The starting design is a 119-residue nanobody directed at the prophage pi2 protein from Cellulosilyticum, or possibly one domain of it.

Target sequence: MRLITPIYFASKTYSTDEAGDQVIEEKLRKVLSNKKSVGTNEFYQAHTAGMKPEFKIEVRKFDYKGEDKVIVDNVSYKIIRTYDNQSGFLELTLEGDVHVGS

Starting nanobody: QVKLQESGGGLVQPGGSLRLSCASSVPISSFLFMGWYRQAPGKQRELVAGISSYGSTMYADSVKGRFTISRDDAKNTVFLQMNSLTTEDTAVYYCNADLYVRGTLYQYWGQGTQVTVSS

Predicted structure:
Amino acid sequence: MRLITPIYFASKTYSTDEAGDQVIEEKLRKVLSNKKSVGTNEFYQAHTAGMKPEFKIEVRKFDYKGEDKVIVDNVSYKIIRTYDNQSGFLELTLEGDVHVGS
Amino acid sequence: QVKLQESGGGLVQPGGSLRLSCASSVPISSFLFMGWYRQAPGKQRELVAGISSYGSTMYADSVKGRFTISRDDAKNTVFLQMNSLTTEDTAVYYCNADLYVRGTLYQYWGQGTQVTVSS
């Protein structure tokens, strides 16, 4: 399997407007990933059944900076687990996120 | 309306070169990311090369060292220089642009241009 699936890691940046109120902005950073074949099939079936899907992707360990949100195929997912398989890759477990950004 | 128009595809012999162009109807500085994808018959579309609004580039492993992506903001155009072509590079090449506005990611695609590498 090769790193061919583009994803965006999402992180928040904070600033202050002229009234002194906090402003929160999302910054996106694109990297390449590998979808795990087992998680892909289970993901599609859970989506059809209206369940929260879980599936796994791999990224280079260097490409992960501790984000808790990822966008895959224009769908937002929460990163609920990380696993370092000690091969230079990090396995991320993704859960479907029903939150629309606020 | 965002429109992306590819050009520069064609037939080339192995070891040859082609330069693809993607012209945008809007300033390319407005996109978060622009890139080239390719799809061969019976295969999934894959990202080949991409460039961010501030010039950072990325490449699929299969093309590193052979392909170069660049941008010309004054011409609203992104280029893909393809060198040392092999028959495995034969595919339809699609231009893509990502726009991120108020929390929503929009993707735009060109119609594609055929690249055929054949002896």

Numbering runs sequentially along each chain and follows no antibody scheme. All structures and binding outcomes here come from prediction, and none has been measured.

The binder lies against the target's strands. In CDR1, its Leu32 touches target Tyr8 and Leu28, and Phe33 touches target Lys30. In CDR2, Met58 covers target Lys30, Val31 and Leu32. CDR3 places Asp98 at target Tyr8 and Lys30, Tyr100 at target Glu26 and Leu28, and Leu105 at target Tyr8. From the framework, Tyr37 and Leu47 rest on target Pro6, Leu47 also meets target Leu32, and Lys64 sits near the similarly charged target Arg60.

This design is the first parent sequence. Each variant is compared with the current parent and replaces it only if predicted to bind better.

## Y100K

Binder Tyr100 hydrogen-bonds to target Glu26 and packs against Glu26 and Leu28. The Y100K variant shows poorer predicted binding, and its placement is uncertain. Lysine could in principle pair with the glutamate, but a flexible chain probably substitutes poorly for a ring that covers Leu28 while presenting a hydroxyl.

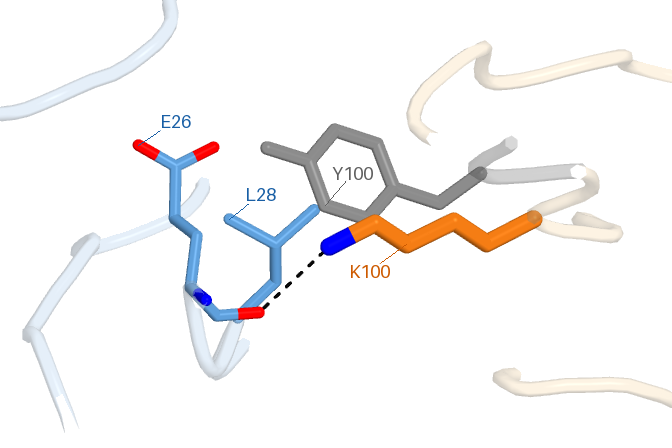
Y100K beside target Glu26 and Leu28, with the old side chain in gray, the new one in orange and target residues in blue. In every panel, a dashed line is a polar contact in that particular model; the discussion ignores those that don't recur across predictions.

## L32R + L105Q

Binder Leu32 and Leu105 both touch target Tyr8, and Leu32 also reaches target Leu28. The L32R + L105Q variant, modelled with the target, is seemingly a much weaker binder. No reliable pose emerges. Polar groups probably suit this largely nonpolar patch badly, though the two effects cannot be separated.

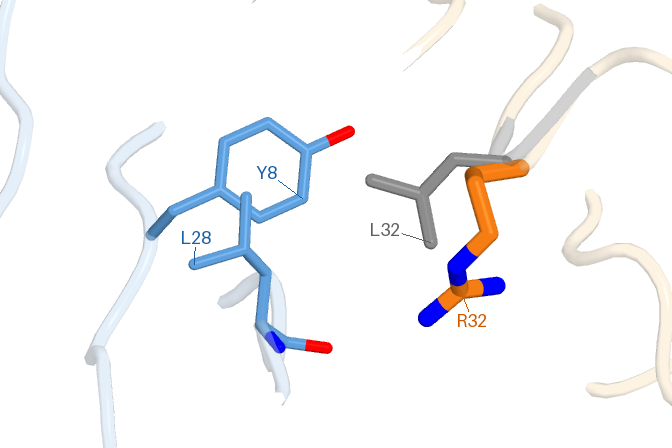
L32R overlaid on the parent's pose, with target Tyr8 and Leu28.

## D98E + Y100H

Binder Asp98 packs against target Tyr8, hydrogen-bonds to it and forms a salt bridge with target Lys30. Tyr100 holds target Glu26 and Leu28. Logged D98E + Y100H. Predicted affinity for the target: worsened. The binding mode is unresolved. Glutamate keeps the charge and histidine keeps a ring, but either may misplace a polar group through its different reach.

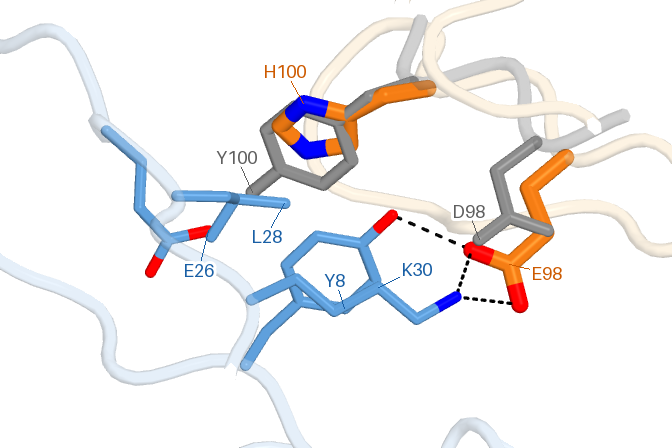
D98E + Y100H with target Tyr8, Glu26, Leu28 and Lys30.

## Y100L

Leucine replaces binder Tyr100, the partner of target Glu26 and Leu28. Introducing Y100L decreases predicted affinity and leaves the docking in doubt. Leucine is nonpolar but has no hydroxyl to offer Glu26. Taken with Y100K, this suggests that neither hydrophobicity nor positive charge is enough here.

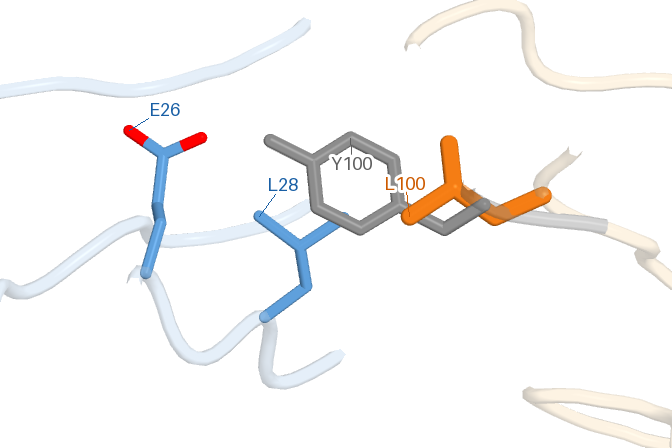
Y100L near target Glu26 and Leu28.

## L32I

Binder Leu32, lying against target Tyr8 and Leu28, becomes its isomer isoleucine. The L32I variant shows better predicted binding. Ile32 touches the same residues, so the contacts alone do not explain the gain, although the shifted branch may fit the nonpolar surface more closely. L32I enters the parent sequence.

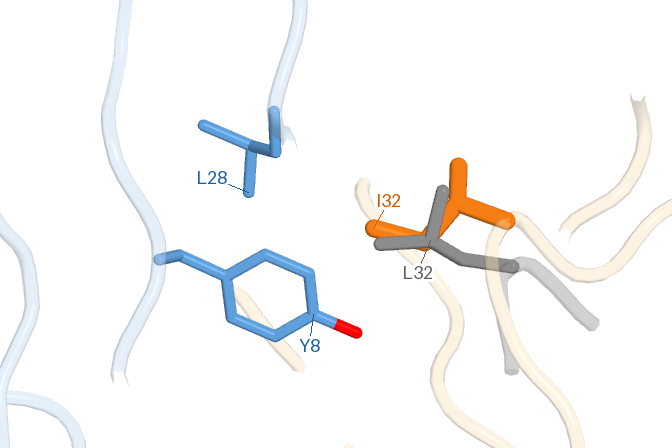
L32I with target Tyr8 and Leu28.

## L105F

Binder Leu105 in CDR3 rests on target Tyr8. In the modelled complex, the L105F variant is seemingly a weaker binder. Phe105 keeps Tyr8 and extends to target Leu28 and the loop residue Asn74. The wider contact brings no benefit, perhaps because the ring fits awkwardly among its neighbours.

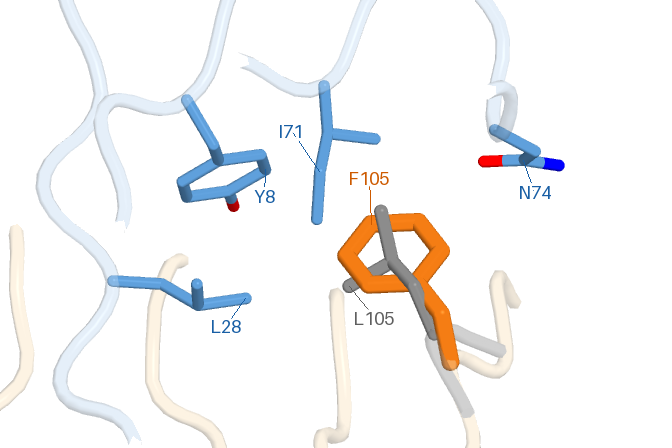
L105F among target Tyr8, Leu28, Ile71 and Asn74.

## F33D

Binder Phe33 in CDR1 lies against target Lys30. Logged F33D. Predicted affinity: worsened. Asp33 forms a salt bridge with Lys30 and touches both it and target Tyr8, while binder Lys64 is no longer near target Arg60. These apparent benefits may not repay the loss of the ring and the cost of burying another acid close to binder Asp98.

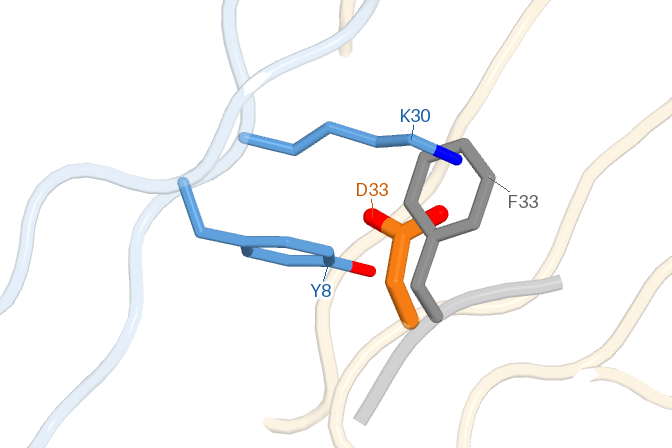
F33D beside target Tyr8 and Lys30.

## Y100I + L105W

Binder Tyr100 contacts target Glu26 and Leu28, and Leu105 contacts target Tyr8. Introducing Y100I + L105W sharply decreases predicted affinity, with no dependable pose. Isoleucine cannot hydrogen-bond to Glu26 through its side chain, and tryptophan may crowd the site. Both echo earlier single mutations, but their shares of the loss are unknown.

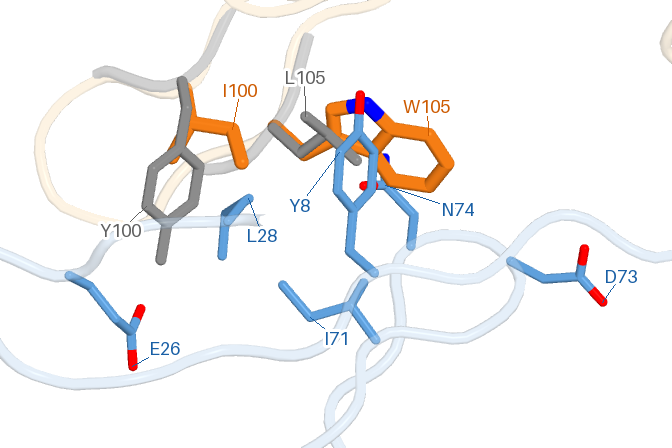
Y100I + L105W superimposed on the parent's pose, with target Tyr8, Glu26, Leu28, Ile71, Asp73 and Asn74.

## F33I

Isoleucine takes the place of binder Phe33 against target Lys30. The F33I variant shows much poorer predicted binding and cannot be placed with confidence. Since both an acid and a branched hydrocarbon fall short, the flat ring itself probably matters, perhaps as a surface for the lysine's long side chain.

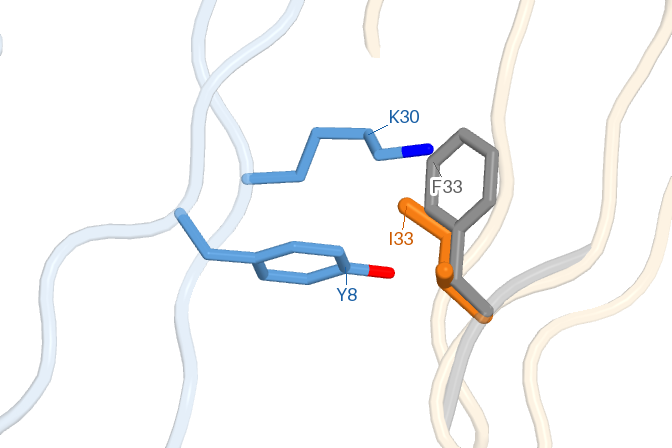
F33I laid onto the parent's pose, near target Tyr8 and Lys30.

## D98L

Binder Asp98 links target Tyr8 and Lys30 through a hydrogen bond and a salt bridge. Modelled with the target, the D98L variant is seemingly a far weaker binder, and its orientation is unclear. Leucine has a similar branched shape but can make neither interaction, which points to the carboxylate as the important feature.

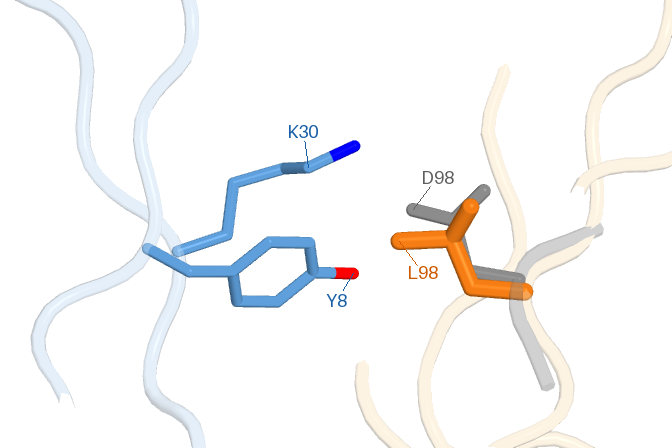
D98L set on the parent's pose, with target Tyr8 and Lys30.

## M58Q + Y100N

Binder Met58 spans target Lys30, Val31 and Leu32, while Tyr100 meets target Glu26 and Leu28. Logged M58Q + Y100N. Predicted affinity: greatly worsened. The model finds no convincing arrangement. Both amides give up nonpolar surface, and asparagine may be too short to reach Glu26, so either could be responsible.

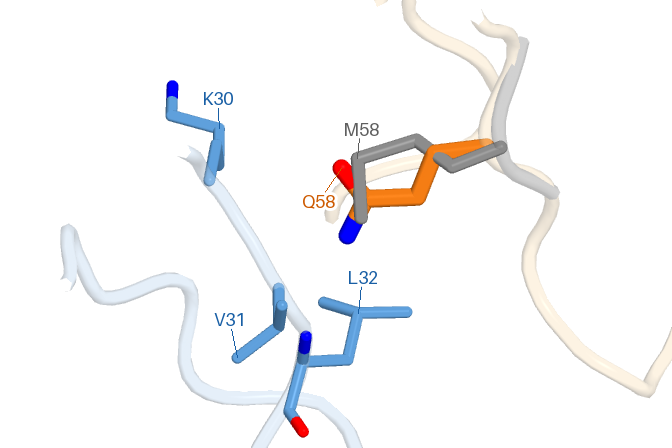
M58Q overlaid on the parent's pose, with target Lys30, Val31 and Leu32.

## I32F + Y54E

Binder Ile32 sits on target Tyr8 and Leu28, while Tyr54 in CDR2 only grazes target Lys27. Introducing I32F + Y54E increases predicted affinity. Phe32 keeps the same partners, and Glu54 makes no consistent contact.

Elsewhere, binder Asn96 gains a hydrogen bond to target Lys30, and Gln107 gains one to target Tyr8. Binder Leu47 picks up contact with target Pro6, while Met58 loses Lys30. The larger ring may fill the nonpolar patch better, but neither mutation is tested alone. Both enter the parent sequence.

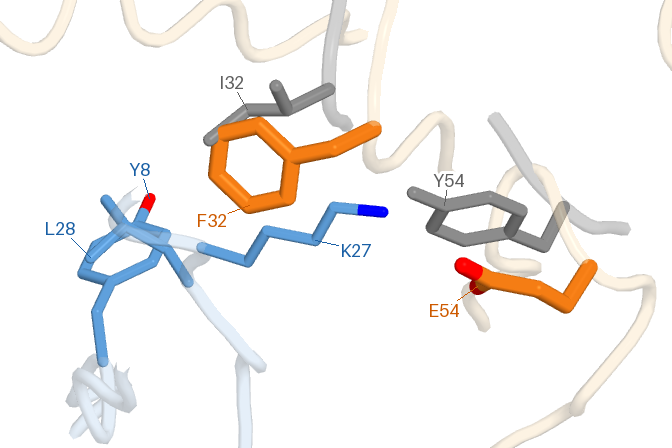
I32F + Y54E with target Tyr8, Lys27 and Leu28.

## F33Y + Y100F

These mutations add a hydroxyl to binder Phe33, against target Lys30, and remove one from Tyr100, at target Glu26 and Leu28. The F33Y + Y100F variant shows much poorer predicted binding. Both rings keep their packing partners, but the hydrogen bond to Glu26 disappears and binder Leu47 leaves target Pro6. The missing bond is a plausible cause, though Tyr33 may contribute.

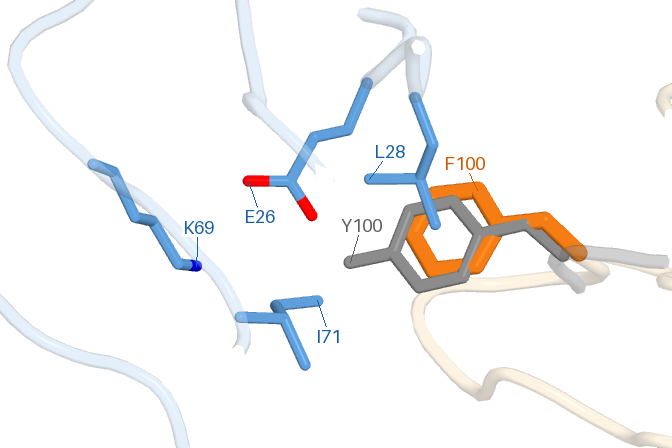
Y100F among target Glu26, Leu28, Lys69 and Ile71.

## F33D + M58F

Binder Phe33 touches target Lys30, and Met58 now touches target Val31 and Leu32. The modelled F33D + M58F variant is seemingly a much weaker binder, without a trustworthy pose. F33D was already unfavorable in an earlier parent. A rigid ring at position 58 does not rescue it and may add crowding.

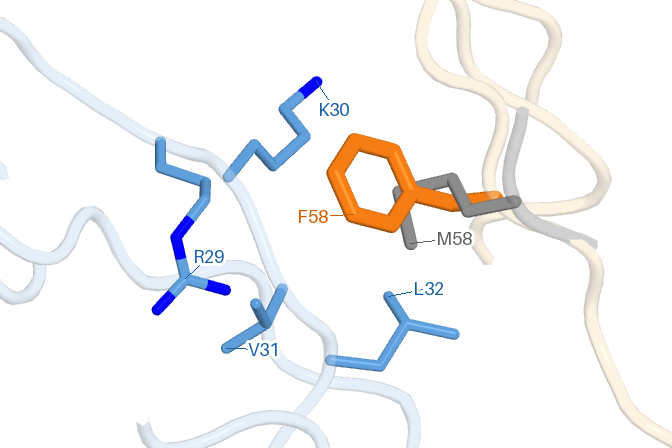
M58F beside target Arg29, Lys30, Val31 and Leu32.

## F32P

Binder Phe32 covers target Tyr8 and Leu28. Logged F32P. Predicted affinity: greatly worsened. The complex has no well-defined geometry. Proline offers much less surface than leucine, isoleucine or phenylalanine, and its constrained backbone may also distort CDR1.

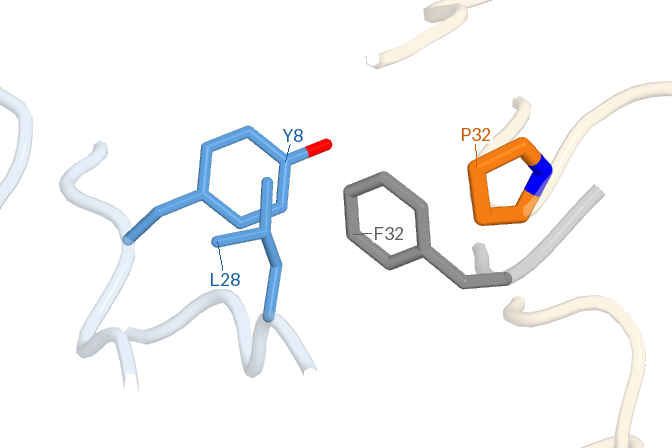
F32P near target Tyr8 and Leu28.

## D98N + L105M

Binder Asp98 bonds to target Tyr8 and Lys30, and Leu105 leans on Tyr8. Introducing D98N + L105M strongly decreases predicted affinity, leaving the pose uncertain. Asparagine can hydrogen-bond but cannot form the salt bridge. That fits the result for D98L, although the more flexible methionine could also carry a cost.

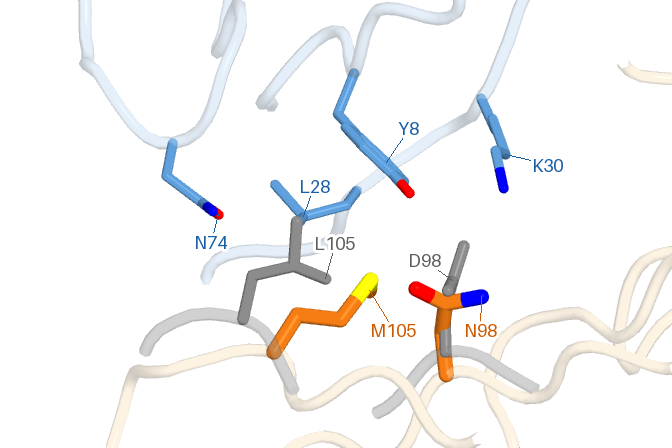
D98N + L105M superimposed on the parent's pose, with target Tyr8, Leu28, Lys30 and Asn74.

## T57P + M58L

In CDR2, binder Thr57 has no lasting target contact, and Met58 lies on target Val31 and Leu32. The T57P + M58L variant shows better predicted binding. Leu58 keeps those partners and recovers target Lys30, Pro57 stays off the target, and binder Leu47 loses target Pro6. Leucine may fit the strand more snugly, or proline may steady the backbone. Both mutations enter the parent sequence, with their contributions unresolved.

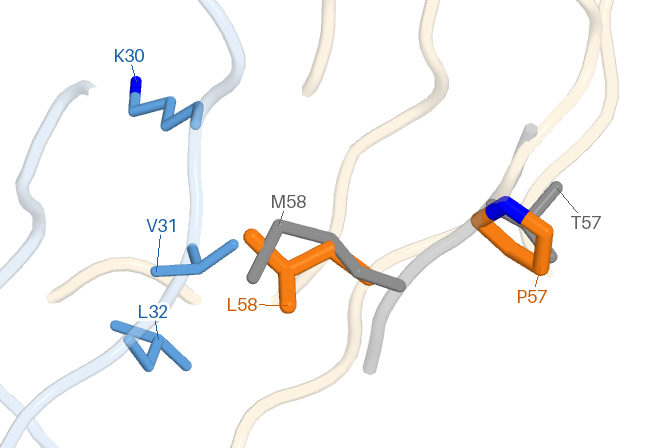
T57P + M58L with target Lys30, Val31 and Leu32.

## D98S + Y100W

Binder Asp98 engages target Tyr8 and Lys30, and Tyr100 engages target Glu26 and Leu28. In the model, the D98S + Y100W variant is seemingly a far weaker binder, with no settled position. Serine lacks the charge, and tryptophan carries its hydrogen-bond donor in a different place, so both CDR3 anchors are probably disturbed.

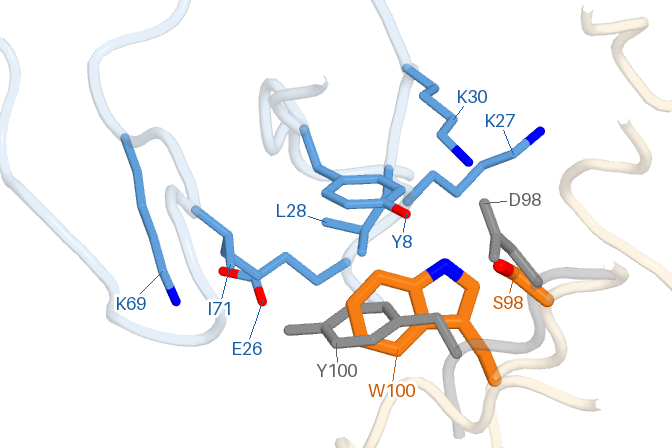
D98S + Y100W laid onto the parent's pose, with nearby target residues including Tyr8, Glu26, Leu28 and Lys30.

## L58W

Binder Leu58 runs along target Lys30, Val31 and Leu32. Logged L58W. Predicted affinity: greatly worsened. Trp58 retains only target Leu32. Binder Tyr37 loses target Pro6, Lys64 moves away from target Arg60, and Leu105 gains target Leu28. The bulky ring appears to shift the binder off its seat.

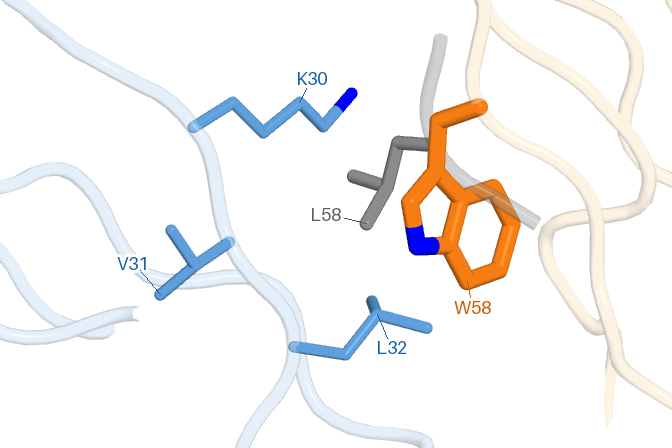
L58W beside target Lys30, Val31 and Leu32.

## What this target wants from a binder

The best design comes from the T57P + M58L variant and differs from the start by L32F + Y54E + T57P + M58L. It is predicted to bind far better than the starting nanobody, with a confidently modelled interface.

Final sequence: QVKLQESGGGLVQPGGSLRLSCASSVPISSFFFMGWYRQAPGKQRELVAGISSEGSPLYADSVKGRFTISRDDAKNTVFLQMNSLTTEDTAVYYCNADLYVRGTLYQYWGQGTQVTVSS

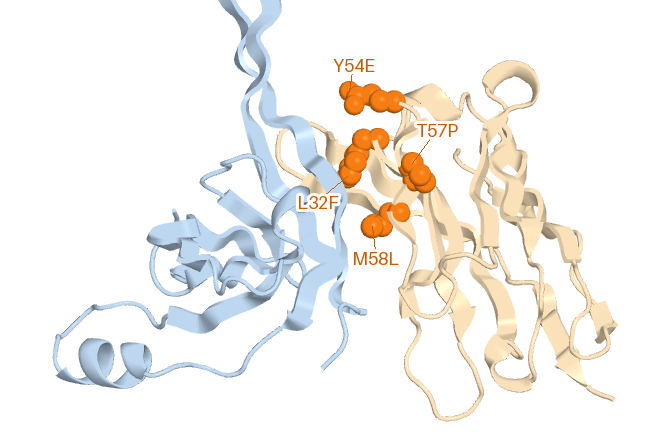
The whole final complex, with the target in pale blue, the binder in pale orange and side chains that differ from the start as orange spheres.

The predictions favor an interface centred on target Tyr8 and Lys30. Binder Asp98 bonds to both, supported by hydrogen bonds from Gln107 to Tyr8 and from Asn96 and Tyr37 to Lys30. Binder Tyr100 supplies a ring for target Leu28 and a hydroxyl for target Glu26. Every variant altering Asp98 or Tyr100 scores as a weaker predicted binder, though many carry a second mutation.

Around these anchors, the models favor well-fitted nonpolar side chains. Binder position 32 suits isoleucine or phenylalanine over target Tyr8 and Leu28, and position 33 prefers phenylalanine against target Lys30. Position 58 suits a medium-sized chain such as leucine along target Lys30, Val31 and Leu32, and position 105 prefers leucine on target Tyr8. Glu54 and Pro57 accompany predicted gains without steady contacts of their own. The framework adds Tyr37 on target Pro6, Leu47 on target Leu32 and a salt bridge from Asp61 to target Arg60, while the like-charge pairing of Lys64 with Arg60 remains untested by mutation.

The predictions argue against proline at binder position 32, loss of the ring at 33, bulky aromatics at 58 or 105 and, less certainly, polar residues on the nonpolar patches. An added contact or salt bridge is not enough when it displaces a side chain that already fits.